The site on this target, a Lon N-terminal domain-containing protein from a Synergistaceae bacterium, poses a mixed chemical problem. Leucines and a valine form a greasy patch bordered by charges of both signs, so a binder faces both nonpolar surface and groups that need water or a polar partner. All structures and binding outcomes here are computed, not measured.

The target sequence is: MQNDFRGMLAPIFELKEGPFLLVPVFVVPVEIFSRGMMTRTSYSFHAAIVDAVNGQVTLLPQKSVVVLETELPGGKRLEPRVPRERAVDLAEEAARLVGKGKWTGALRYNSVMVDQERVRSTWRVWKIEGECLVDSATGRRENLGSLVAALLGEAGNPPDSSEP

The starting design, a helical minibinder of 88 residues, is: SEEDEISAEEVVDLMSYLQELEVELENSDGDDVPEIQRLIEEVKELLREVVAAKKNGANKEEVKRLRKKYEKVKLSISELKSKLARNQ

The predicted pose of the binder on its target:
Amino acid sequence: MQNDFRGMLAPIFELKEGPFLLVPVFVVPVEIFSRGMMTRTSYSFHAAIVDAVNGQVTLLPQKSVVVLETELPGGKRLEPRVPRERAVDLAEEAARLVGKGKWTGALRYNSVMVDQERVRSTWRVWKIEGECLVDSATGRRENLGSLVAALLGEAGNPPDSSEP
Amino acid sequence: SEEDEISAEEVVDLMSYLQELEVELENSDGDDVPEIQRLIEEVKELLREVVAAKKNGANKEEVKRLRKKYEKVKLSISELKSKLARNQ
């Protein structure tokens, strides 16, 4: 199968020394119109970053997501498992939930538009540091176990101290 | 007693192996499916055990057991690949 993932999410630090983990992602542009019962209509531009391995979605303001057309660092590349069409569906689902709390979920509905012609297939580069992975695009650190749990489909089952 | 701990980089390798096995499962028919499924579960269990060992700490015996399990999984995957190549 031809690999059409190109470039990477723009790093905020130099990618000189590894080891690196390269995760394929889709960048899905979305426009969100939020309506409440008494019309507090809002309009916002987002980019849904859909992990092409496990389908997890991160919504960010469109301006904060930059794709660089550049060569990748050396590193382990994971294979995409999520097809483009499914990634669009996942992005829409996540966008429909933006701004919903427990109470607004029953009374609010987001209208979502996805720009399918501008979906980008690119790479998220993680730097491996000890037992953590650092997302080079955001500087966020993730515990290795959390990423394994996500891969296994076991994420999101918090301990009892968490609220439903 | 040596540096037997499975590194974060080796955990990433296991994640890659899992993906390869899952792709192979989708492409397989009949006779190989049970063996591929067993290896998938074995890799998943190893991933859970390694993450737990890193989180909670593990004594030397557990570290060596996990290292041996890791090496066995790598061998099993290699043997599966060889078997599948012969059956084409």

The binder's first helix lays V11, V12, M15 and L18 against target residues including L21, I128, L144, V148 and L151, while its D13 and E22 pair with target K76 and R81. Its second helix covers target G145, V148 and L152, with R48 and K54 reaching target E154 and E131. Mutations always refer to the binder.

## Candidate 1

With D4→Y, S16→V and Y70→F, the design outperforms the start in silico. Only position 16 is at the interface: serine rests against target K76, whereas valine just grazes K76, R77 and L78. Valine may suit these partly aliphatic neighbours, but the contacts do not explain the gain. All three mutations carry forward.

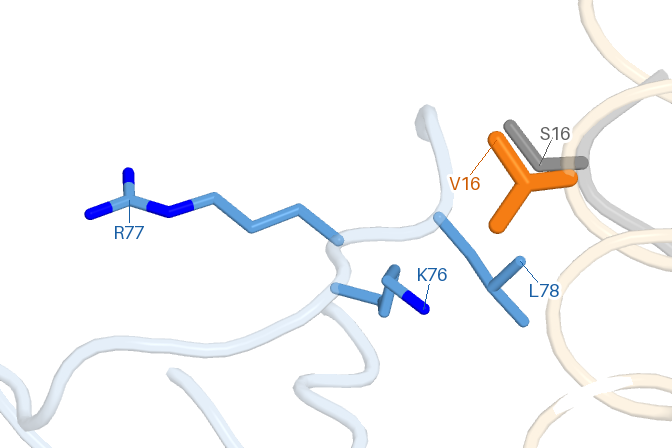
S16→V beside target K76, R77 and L78, with the old side chain gray, the new one orange and target residues blue. In every panel, a dashed line is a polar contact in that particular model; a bond that most other predictions lack is treated as absent in the text.

## Candidate 2

D13→Y, Q19→S and L47→Q are predicted to be severely damaging together, and no reliable pose emerges. Tyrosine cannot reproduce the salt bridge to target K76, serine has less reach toward target L78 and E79, and glutamine makes the partner of target V148 polar. Any of these could contribute.

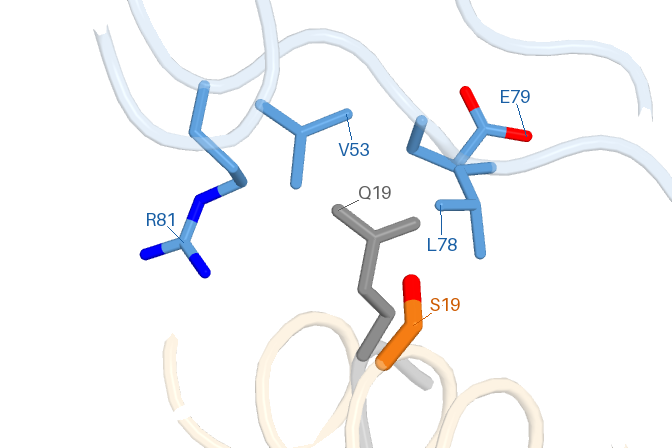
Q19→S, overlaid on the earlier pose, with target V53, L78, E79 and R81.

## Candidate 3

Combining M15→A, L47→P and R48→V underperforms badly in silico. Methionine lies against target V148 and L151, while alanine only skims L78 and L152, and the salt bridge to target E154 goes with the arginine. Proline still meets target V148 but probably strains the second helix.

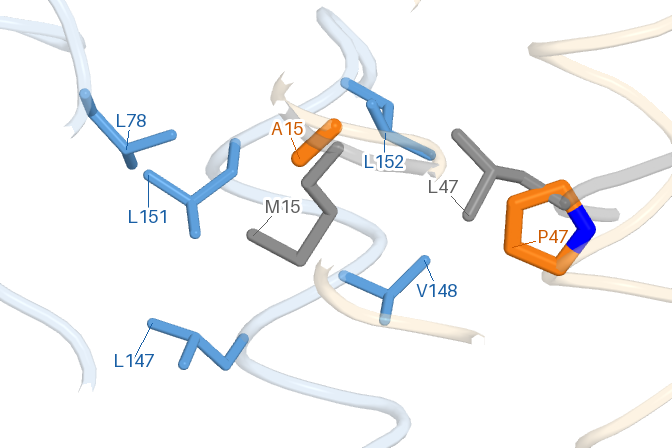
M15→A and L47→P with target L78, L147, V148, L151 and L152.

## Candidate 4

V11→Y, Q19→M and E26→Y fall far behind the best design so far in silico. The pose is uncertain, so we can only infer that tyrosine crowds target L144, or that the design misses Q19's hydrogen bond to the target E79 backbone and E26's salt bridge to target R81.

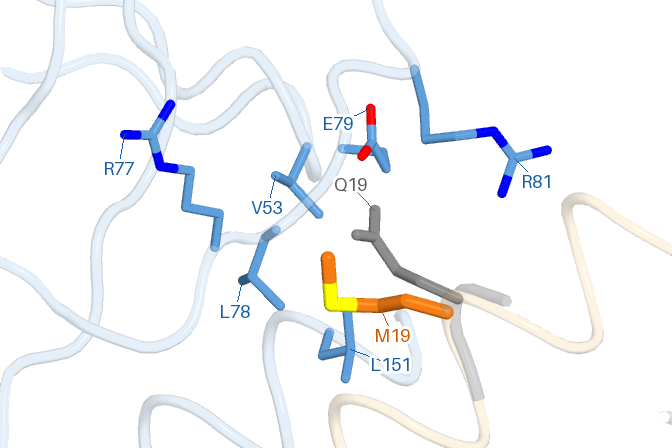
Q19→M, superposed on the earlier pose, among target V53, R77, L78, E79, R81 and L151.

## Candidate 5

The prediction for E9→Q, L18→D and R48→F is heavy damage, with no dependable placement of the binder. Glutamine is a modest change beside target P19. More suspect are the carboxylate replacing a leucine that covers target L151, and the ring that cannot pair with target E154.

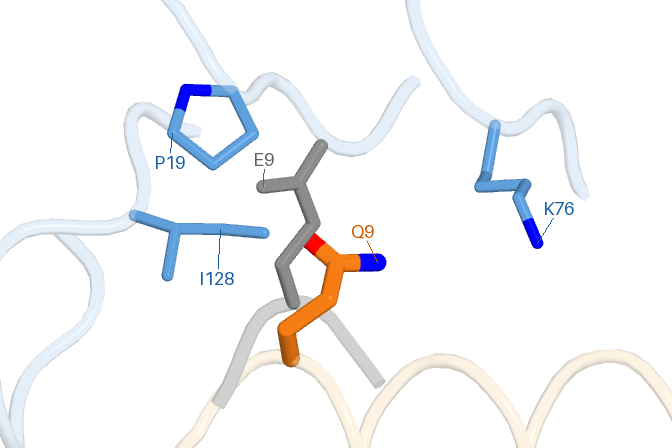
E9→Q near target P19, K76 and I128.

## Candidate 6

A8→M, E9→V and E26→D strongly underperform in silico. Methionine spreads over target I128, E131, C132, L133 and L144, where alanine makes only glancing contact, and valine adds I128 to the contact with P19. However, the shorter aspartate loses target R81, and binder M15 leaves target V148. The added packing evidently does not compensate.

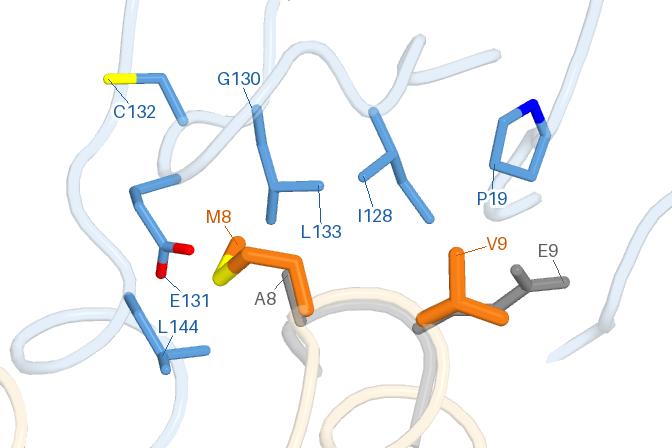
A8→M and E9→V with target residues including P19, I128, E131 and L144.

## Candidate 7

Together, E9→D, E22→Q and K54→L are predicted to be very damaging. Aspartate retreats from target P19, glutamine reduces the salt bridge with target R81 to a hydrogen bond, and leucine cannot pair with target E131. Charge complementarity around the patch probably matters.

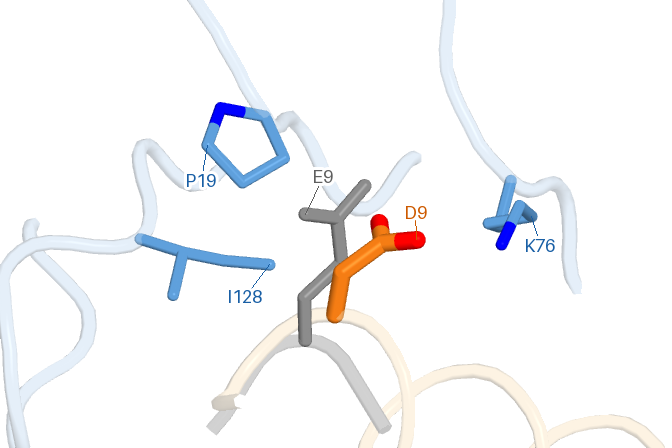
E9→D beside target P19, K76 and I128.

## Candidate 8

V11→G, M15→N and R48→S underperform by a wide margin in silico and yield no trustworthy pose. Glycine leaves no side chain for target L144, asparagine offers a polar amide to V148 and L151, and serine cannot form the salt bridge to E154.

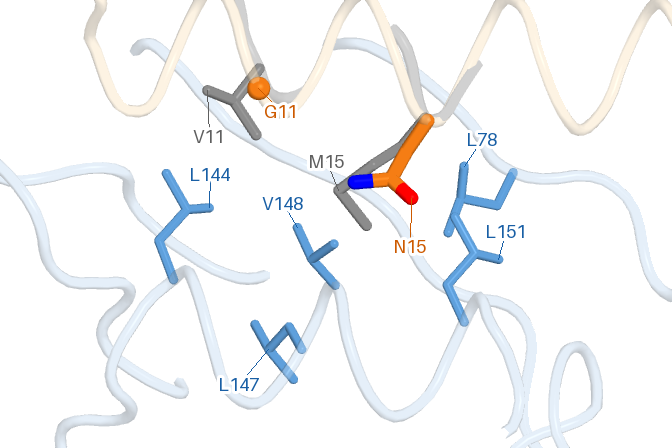
M15→N and V11→G, laid onto the earlier pose, with target L78, L144, L147, V148 and L151.

## Candidate 9

Introducing A8→V, E22→A and V51→F is predicted to be highly damaging, and the binder's position becomes uncertain. V51 sits against target G145 and V148, where a phenyl ring may not fit. Alanine also forfeits the charge pair with target R81, while valine adds bulk near target I128.

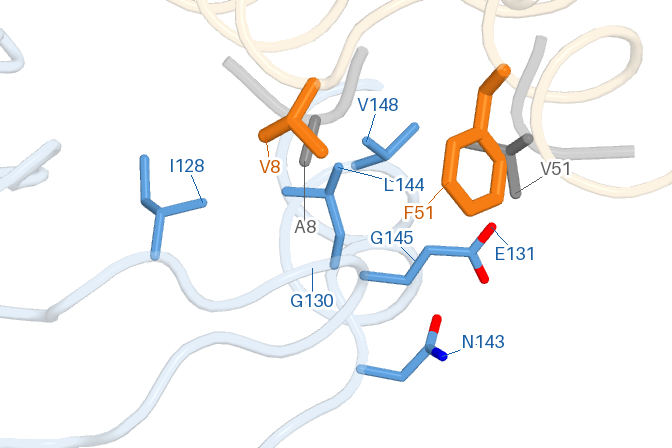
V51→F and A8→V with target residues including I128, L144, G145 and V148.

## Candidate 10

The candidate carrying V11→E, V12→A and E22→Y underperforms sharply in silico. Glutamate still touches target L144 but brings a like charge close to target E131. Alanine keeps target K76 while losing L21 and I128. Tyrosine leans on target R81 without balancing its charge, and binder E26 loses its salt bridge there too.

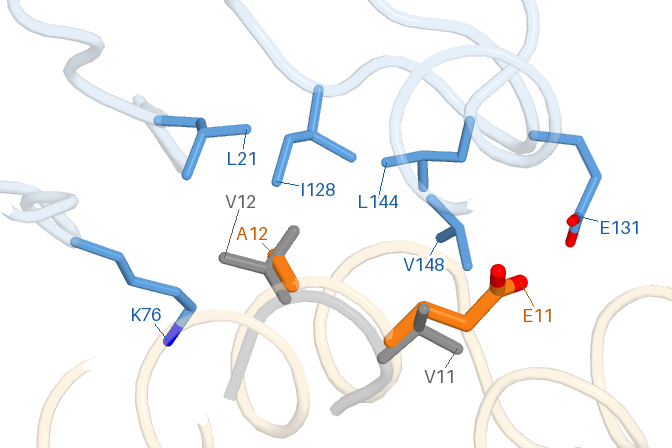
V12→A and V11→E with target L21, K76, I128, E131, L144 and V148.

## Candidate 11

Q19→N, K44→R and L84→I are predicted to be advantageous. Asparagine preserves glutamine's packing on target L78 and E79 and its hydrogen bond to the E79 backbone. Arginine rests on target L152 as lysine does and adds a hydrogen bond to its backbone, while position 84 stays clear of the target.

Elsewhere, binder E9 gains a backbone hydrogen bond with target K76, and binder V16 settles onto target L78. These additions plausibly help, though no mutation is isolated. All three carry forward into the new best design so far.

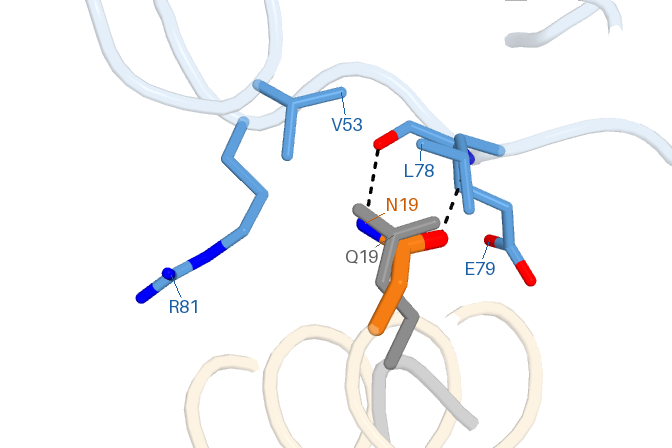
Q19→N with target V53, L78, E79 and R81.

## Candidate 12

Against that design, D13→N, E22→R and V23→A underperform in silico. Asparagine gives up the salt bridge to target K76, and alanine withdraws from target E79 and R81. Arginine finds a hydrogen bond to the target L151 backbone, but replaces attraction to R81 with likely repulsion.

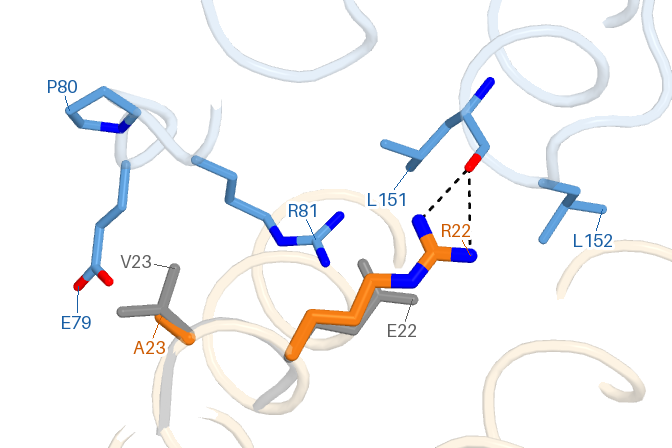
E22→R and V23→A with target E79, P80, R81, L151 and L152.

## Candidate 13

Severe damage is predicted for E9→Q, E20→D and L47→G. Aspartate relieves a like-charge approach to target E79, but position 9 loosens from target P19 and loses its hydrogen bond with K76. Glycine hardly reaches target V148 and may destabilize the helix, and binder M15 also leaves V148.

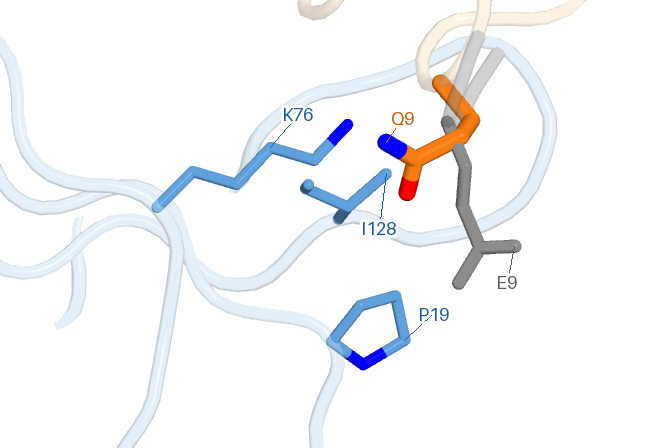
E9→Q alongside target P19, K76 and I128.

## Candidate 14

L47→M, R48→E and V51→A underperform the best design so far in silico. Methionine keeps target V148 and adds L152, a reasonable nonpolar exchange. Glutamate also touches L152 but cannot pair with target E154, and alanine loses target G145. These losses probably outweigh the extra packing.

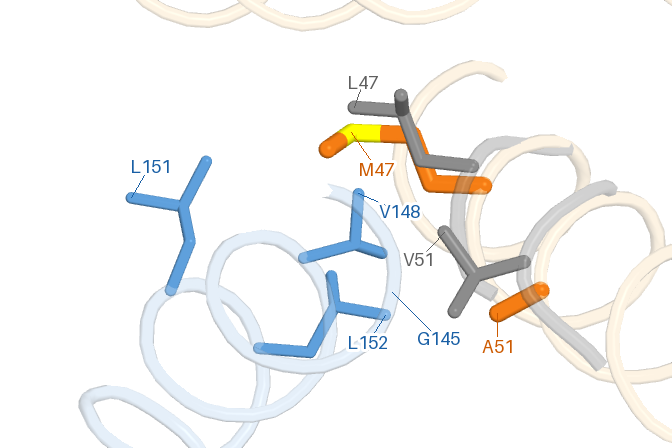
L47→M and V51→A with target G145, V148, L151 and L152.

## Candidate 15

The set V16→A, V23→A and K54→R is predicted to be damaging. Arginine retains the salt bridge to target E131 and adds a hydrogen bond to the G130 backbone. The alanines seem likelier causes: position 16 trades target L78 for K76, and position 23 now only brushes target E79 and R81.

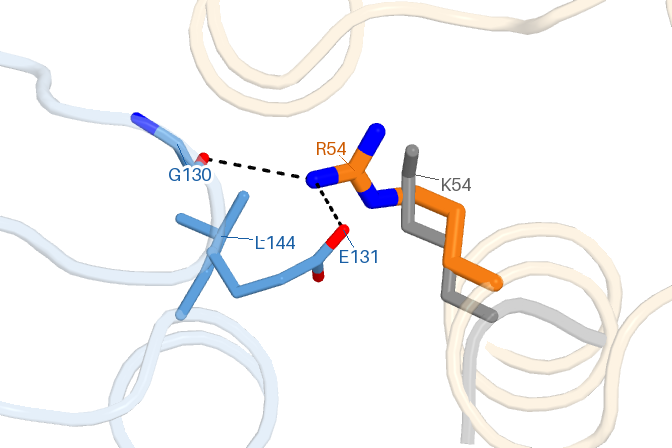
K54→R with target G130, E131 and L144.

## Candidate 16

With M15→Y, L18→I and K54→W, the design underperforms in silico. Tyrosine keeps target L151 but exchanges V148 for L78, and isoleucine loses leucine's contact with L151, suggesting that shape matters as well as hydrophobicity. Tryptophan lies against target E131 and L144 at the cost of the salt bridge.

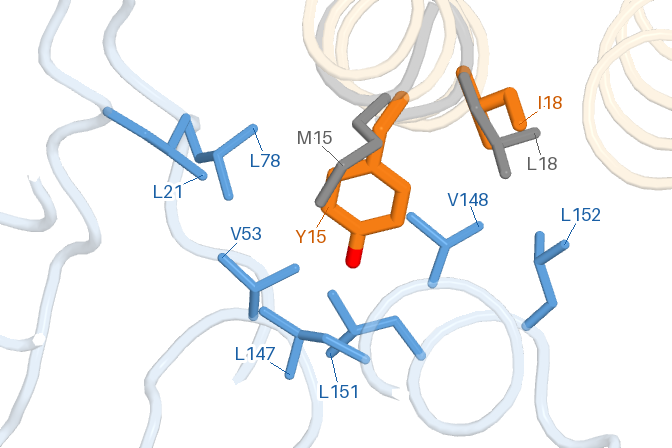
M15→Y and L18→I with target residues including L78, V148 and L151.

## Candidate 17

D13→N, R44→F and R48→Y are predicted to be strongly damaging. Both rings touch target L152, and phenylalanine also reaches L151. However, the hydrogen bond to the L152 backbone disappears, as do the salt bridges to target E154 and K76. Aromatic packing appears a poor substitute for these polar links.

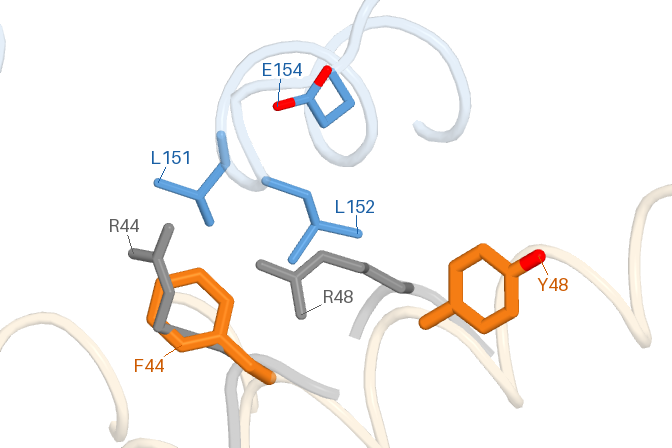
R44→F and R48→Y with target L151, L152 and E154.

## The best design

Candidate 11 is the best overall, carrying D4→Y, S16→V, Q19→N, K44→R, Y70→F and L84→I. It far outperforms the start in silico, and its interface is predicted with confidence.

Its sequence is: SEEYEISAEEVVDLMVYLNELEVELENSDGDDVPEIQRLIEEVRELLREVVAAKKNGANKEEVKRLRKKFEKVKLSISELKSKIARNQ

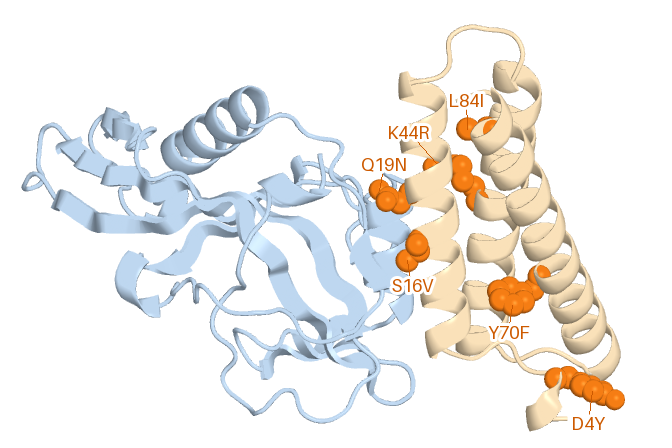
The final complex, with the target pale blue, the binder pale orange and side chains that differ from the start as orange spheres.

## What this target wants

The predictions favor a closely fitted aliphatic centre, though every candidate changes several residues, so individual preferences remain inferences. Binder V11, V12, M15, L18, L47 and V51 cover target L21, I128, L144, G145, V148 and L151, while binder V16 and V23 extend the packing along target L78, E79 and R81.

Around that centre, the predictions favor complementary charges with enough reach: binder D13 for target K76, E22 and E26 for R81, R48 for E154, and a basic residue at 54 for E131. They also favor an amide at binder position 19 and arginine at 44, which bond to the target backbone at E79 and L152, and retaining binder E9 beside target P19.

Designs fare worse in silico when they shrink the central side chains, make them polar or aromatic, put proline or glycine in the helices, or give up a salt bridge, even in exchange for more packing.